# Design review of a minibinder against ribonuclease VapC

## The starting interface

The starting design was a 77-residue helical minibinder against ribonuclease VapC from a Gammaproteobacteria bacterium.

Target sequence: MILVDTSIWIDYFNAYASREAGFLTLCIAQSRPIVLPGLVLTETLQGVRDAASAARVAGVLSTFELTPEFERSDHEQAAAIYRTCRARGSTPRSAIDCLIAQLCLRYGYELLTHDRDFEGIARCFPLKRVSPDPGVQELAAPYPVSSTALSRRRASAPRRSSRA

Starting binder: MSRREKFLEELSELYKEAKSEEEEDVLNMAFRLRYIGYDDKEAEEKAKEFMKREGLEPEEYKDLYKKMFEIYRKYHD

Predicted structure:
Amino acid sequence: MILVDTSIWIDYFNAYASREAGFLTLCIAQSRPIVLPGLVLTETLQGVRDAASAARVAGVLSTFELTPEFERSDHEQAAAIYRTCRARGSTPRSAIDCLIAQLCLRYGYELLTHDRDFEGIARCFPLKRVSPDPGVQELAAPYPVSSTALSRRRASAPRRSSRA
Amino acid sequence: MSRREKFLEELSELYKEAKSEEEEDVLNMAFRLRYIGYDDKEAEEKAKEFMKREGLEPEEYKDLYKKMFEIYRKYHD
């Protein structure tokens, strides 16, 4: 299961071409399981400038399963992540990053992000991160690329998250 | 075969037509724009902006992104 953070959702909705936003597009097309933290839902929606855009973004995000609710132990573990990283010289810049990291560590999610703050956490904890480089995308659904040295294979056709 | 399965099969066949990373990026962007909820007219204008920003000539990719819009509309009318 892939946890997509706010930085990737912002690229996605602003039509910015990043490898991570392209990877997310393929995951959606192929119905790969994507989870949405409530914190990421809030951060993504707060960045939208007008009501029509907010409704469009909320509509898309409503098709993804929310992560489980935080338990008291999750908040305690996120604080421990912060302290451990600080003690090792990689102080996280936000509690939200530590909570997202806690979700990934607890539930075994792979994190899709281009936020460099997670690099510091990954040096201290076994945080699984998606690398969208062609050489490391074996678990992504492949598609034909005639000009690329690496072939991307399609997985089974993606499943829609909801029906109308 | 279900309507969803037919959609994903046609999508897969279109992605097989991509002959470069650039063509793949155009298809990904076209899918994304329709998935976000832009209609065909809005999606085409945004796709052209994307292509120009990336140094791509929109006319060279018109067949690909128009096919994506057609497949999407066929199954999401």

The binder sat mainly on its second helix. Its Asn28 and Phe31 lay against target Thr25, while its Arg32 hydrogen-bonded to that threonine and the nearby backbone. Further along, binder Tyr35 met target Tyr12, Ile28 and Val60, and binder Ile36 and Tyr38 touched target Arg56. From the first helix, Tyr15 reached target Leu26.

All structures were modelled, and changes in binding were judged by a predicted interface score rather than by experiment.

## The second helix and its surroundings

Step 1 changed binder Asn28 to Trp and Arg32 to Ser, and was inferior by the score. No reliable pose emerged. Serine is probably too short for arginine's hydrogen bonds, and tryptophan may have crowded target Thr25, but the effects could not be separated.

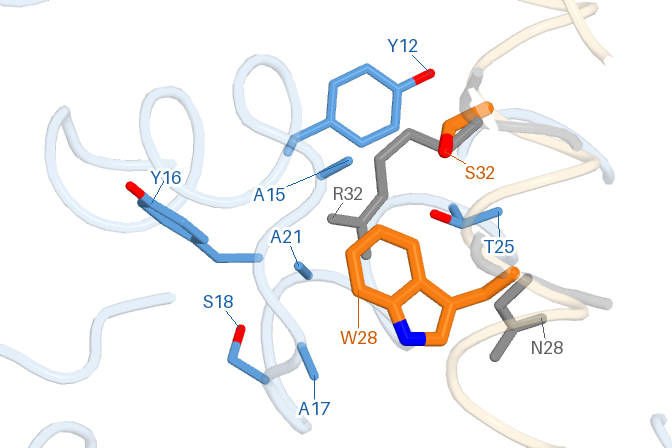
Asn28 to Trp and Arg32 to Ser near target Tyr12, Tyr16 and Thr25, with old side chains gray, new ones orange and target residues blue. The close-ups each come from a single predicted structure, whose polar contacts are dashed; the text follows the consensus of the predictions, so the two can differ.

Step 2, Lys19 to Arg in a binder loop, left the score essentially unchanged and was not kept. The lysine had only grazed target Ser146, and in a shifted pose the arginine found no consistent partner.

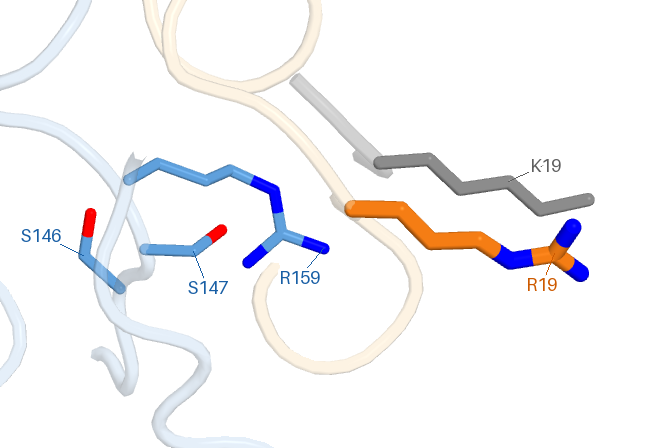
Lys19 to Arg near target Ser146, Ser147 and Arg159.

Step 3 paired Phe31 to Trp with Gly37 to Asp and scored as far inferior, with no dependable placement. The larger ring may not have fitted against target Thr25 and Ala29, or the loop beside target Arg56 may have needed glycine's flexibility.

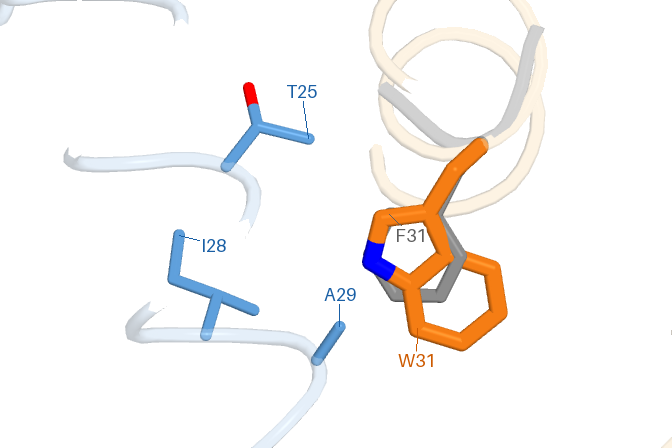
Phe31 to Trp, laid onto the earlier pose, near target Thr25, Ile28 and Ala29.

In step 4, Phe50 to Val on the third helix scored about level with the start, which remained the current lead. Valine settled against target Ala15 as the pose shifted. Binder Arg53 gained a hydrogen bond to the target's Asn14 backbone while binder Arg32 lost one to Ala21, possibly an even trade.

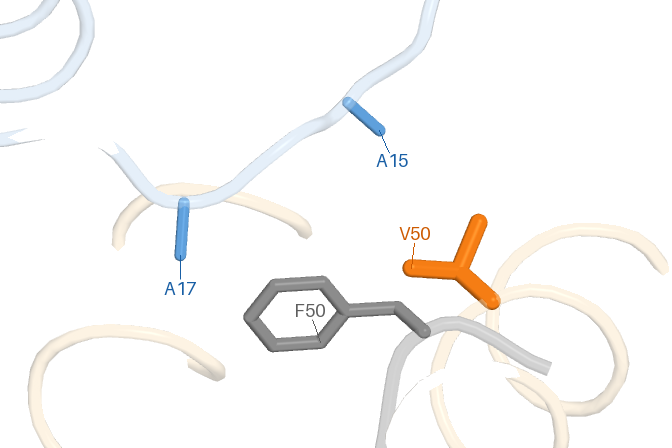
Phe50 to Val beside target Ala15 and Ala17.

## The first helix and the central face

Step 5, Arg4 to Lys, was superior by the score and became the current lead. Arginine had made no stable contact, whereas lysine hydrogen-bonded to target Ser31 and the Ala29 backbone. The pose moved, and binder Arg32 lost contact with target Ala21. Since the charge was conserved, side-chain shape probably mattered.

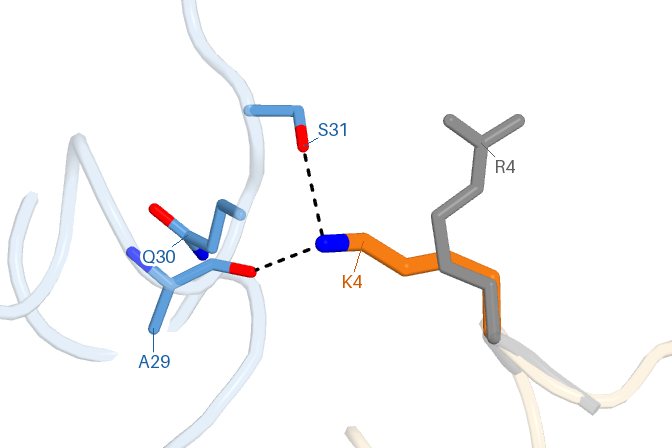
Arg4 to Lys near target Ala29, Gln30 and Ser31, with the old binder laid onto the new pose.

Asp25 to Thr with Tyr35 to Val, in step 6, proved far inferior to that lead and could not be placed reliably. The aspartate had rested on target Ala17, and the tyrosine had covered target Ile28 and Val60 while bonding to Thr63. Both replacements are β-branched, so they may have strained the helix as well as losing contacts.

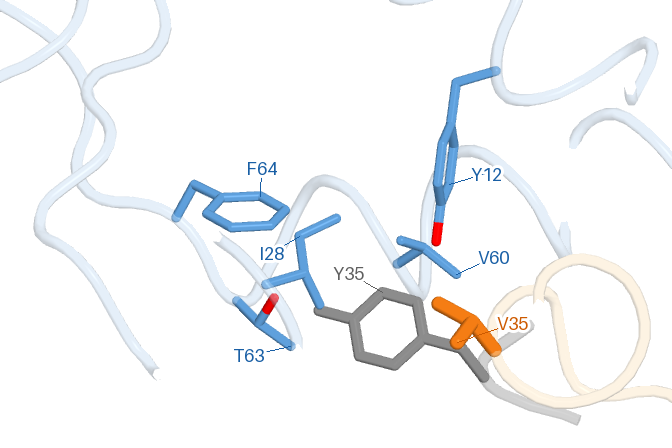
Tyr35 to Val near target Ile28, Val60 and Thr63.

Step 7 changed binder Ser12 to Met, an inferior substitution by the score. Methionine lay against target Ala140, which serine had only brushed, and binder Met29 gained contact with target Ala15. These added contacts did not explain the decline.

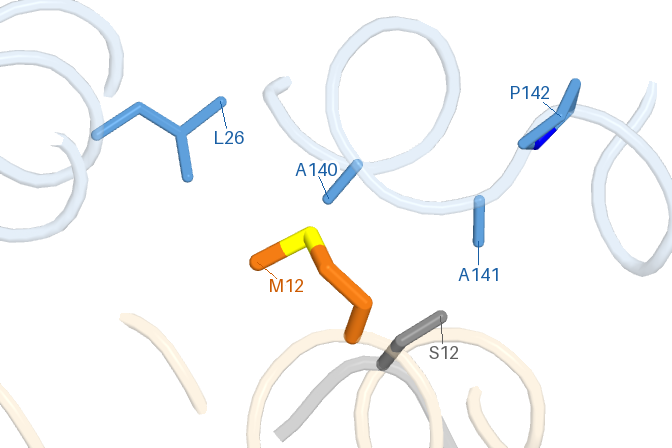
Ser12 to Met near target Leu26, Ala140 and Pro142.

Step 8 combined Glu24 to Gly with Tyr38 to Leu, and the score was far inferior. The pose was uncertain. Glu24 had no regular partner, but glycine could have loosened the second helix, while leucine removed the aromatic ring that had lain against target Arg56.

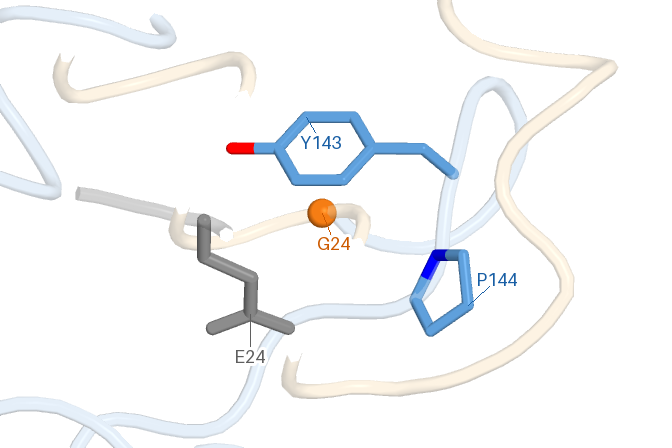
Glu24 to Gly near target Tyr143 and Pro144.

Lys4 to Ala and Glu54 to His, in step 9, also scored as far inferior and gave no trustworthy pose. Alanine could not reproduce lysine's bonds to target Ala29 and Ser31. Glu54 had merely skimmed the target's C-terminal tail, although losing an acid near that arginine-rich stretch may have contributed.

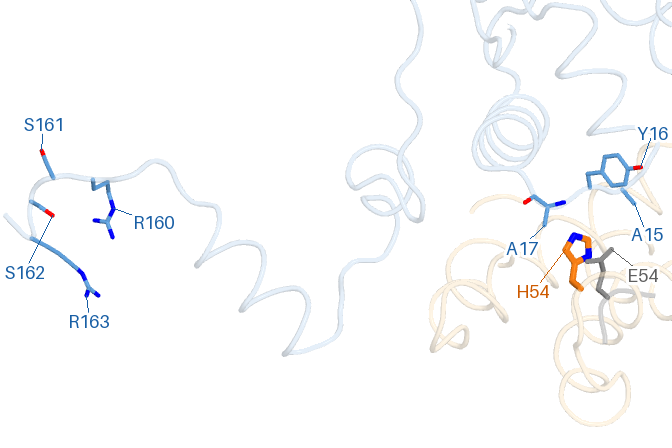
Glu54 to His near target Tyr16, Arg160 and Ser162.

## Around target Tyr12 and Thr25

Step 10 introduced Met29 to Val and Tyr35 to Gln. The pair was far superior by the score and joined Lys4 in the current lead. Valine touched target Ala15, where methionine had lacked a steady contact. Glutamine gave up target Val60 and Thr63, kept Ile28, and hydrogen-bonded to Tyr12 and the Thr25 backbone, suggesting that an amide suited these polar groups.

In the shifted pose, binder Leu8 reached target Ala29 and Pro142, binder Arg32 bonded to the target's Asp11 backbone, and binder Phe31 left target Ile28. Neither substitution was tested alone.

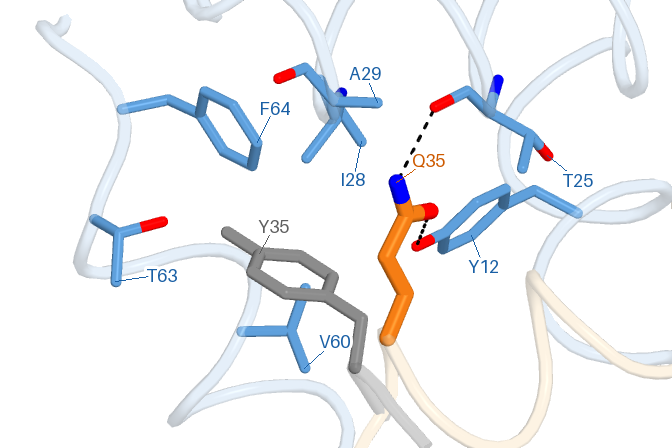
Tyr35 to Gln among target Tyr12, Thr25, Ile28 and Val60.

Step 11, Arg53 to Leu on the third helix, was far inferior to the new lead. Arginine had bonded to the backbone of target Asn14 and Ala15 and leaned on Tyr16. Leucine held no lasting contact and the binder moved, which suggested that those interactions had anchored it.

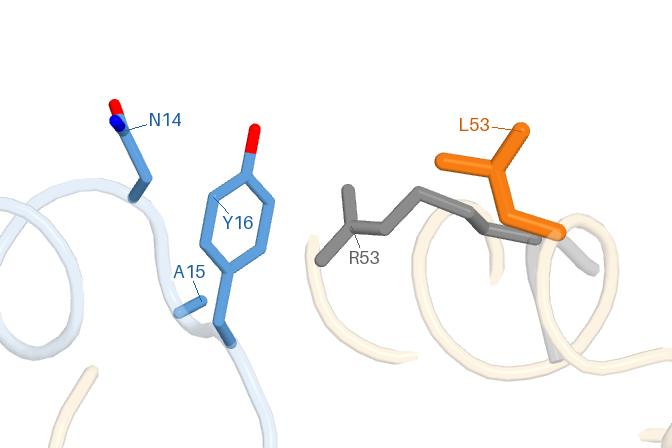
Arg53 to Leu beside target Asn14, Ala15 and Tyr16.

With Glu24 to Ile and Arg32 to Glu, step 12 received a far inferior score and no credible placement. Arg32 had bonded to target Thr25 and the backbone of Asp11 and Tyr16. Glutamate cannot donate such hydrogen bonds, a plausible cause, though the change at position 24 may have shared in the loss.

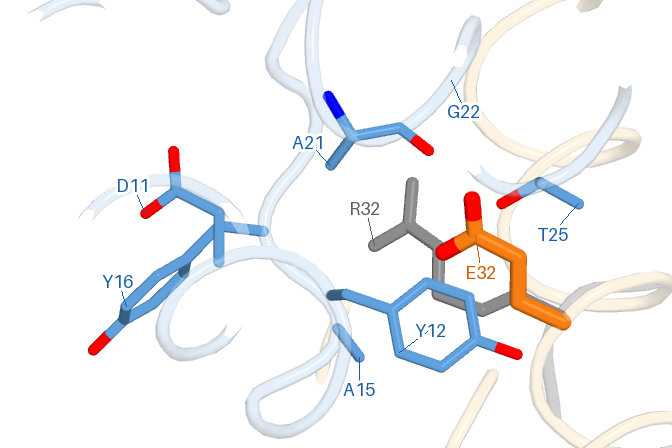
Arg32 to Glu, laid onto the earlier pose, near target Asp11, Tyr16 and Thr25.

## Toward the target's C-terminal region

Step 13 changed Leu8 to Tyr and Phe31 to Gln. Superior by the score, this variant became the current lead. Tyrosine kept leucine's contacts with target Gln30, Ala141 and Pro142 and added a hydrogen bond to the Ala29 backbone, while glutamine retained only target Thr25. Binder Lys4 lost its hold on target Gln30 and Ser31, and binder Val29 left target Ala15. The new bond may have outweighed these losses, but its share was not isolated.

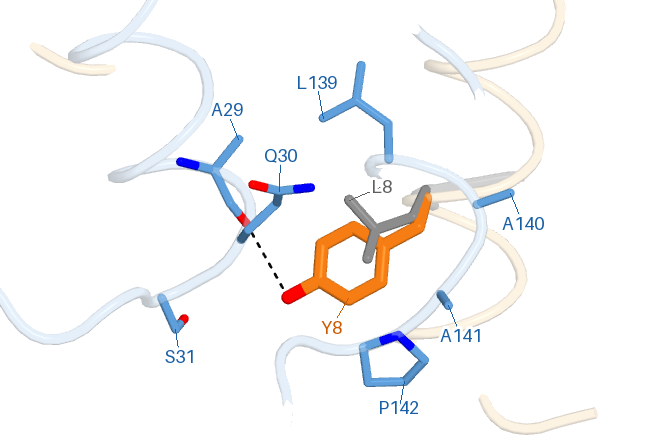
Leu8 to Tyr near target Ala29, Gln30, Ala141 and Pro142.

Glu9 to Lys with Tyr15 to Phe, in step 14, was inferior by the score. Position 9 had no consistent partner in either form. Tyr15 had nestled against target Leu26, Val136 and Leu139, contacts that phenylalanine lost as the pose shifted. Either the missing hydroxyl or the charge reversal could have been responsible.

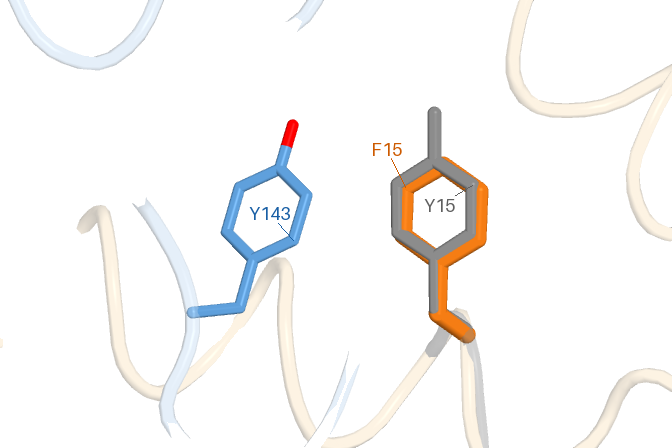
Tyr15 to Phe near target Tyr143, with the old binder laid onto the new pose.

Step 15 paired Tyr15 to Met with Glu21 to Asp and scored as far inferior, leaving the pose unresolved. Methionine may have filled the tyrosine's hydrophobic site poorly, and the shorter aspartate may have fallen short of target Arg159, which glutamate had touched.

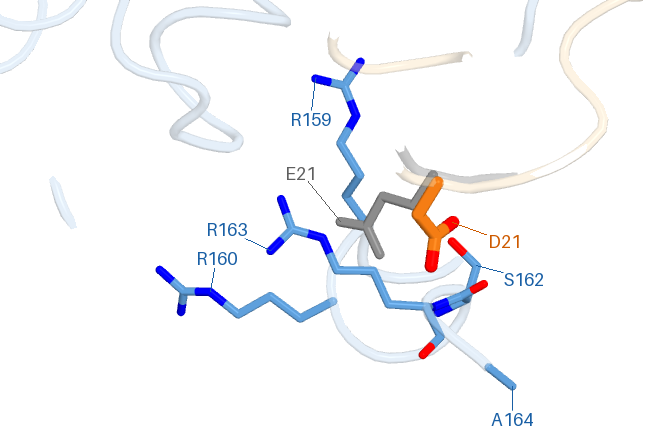
Glu21 to Asp, laid onto the earlier pose, near target Arg159, Arg160 and Arg163.

## The whole interface

The step 13 design ranked highest and was far superior to the start by the score, with a confidently predicted interface. It carried Arg4 to Lys, Leu8 to Tyr, Met29 to Val, Phe31 to Gln and Tyr35 to Gln.

Final binder: MSRKEKFYEELSELYKEAKSEEEEDVLNVAQRLRQIGYDDKEAEEKAKEFMKREGLEPEEYKDLYKKMFEIYRKYHD

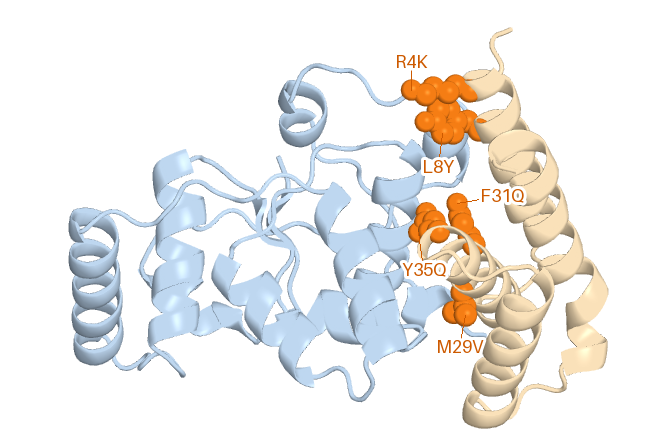
The final complex, with the target pale blue, the binder pale orange and side chains that differ from the start as orange spheres.

The predictions favored long hydrogen-bond donors facing the target backbone from Asp11 to Tyr16, supplied by binder Arg32 and Arg53. Only Arg53 had the support of a single substitution. Around target Thr25, they favored amides at binder positions 28, 31 and 35. On the first helix, they preferred lysine at position 4, although its Ser31 bond did not persist, and tyrosines at 8 and 15, bridging target Leu26 to Gln30 and the Val136 to Pro142 stretch. At the edges, binder Ile36, Gly37 and Tyr38 met target Arg56, and the acidic Glu21 and Asp25 met target Arg159.

The predictions disfavored leucine at binder position 53 and methionine at 12. On the less certain evidence of paired substitutions, they also argued against replacing Arg32, Tyr15, Gly37 or Tyr38, and against putting tryptophan or glycine at the second-helix positions tried.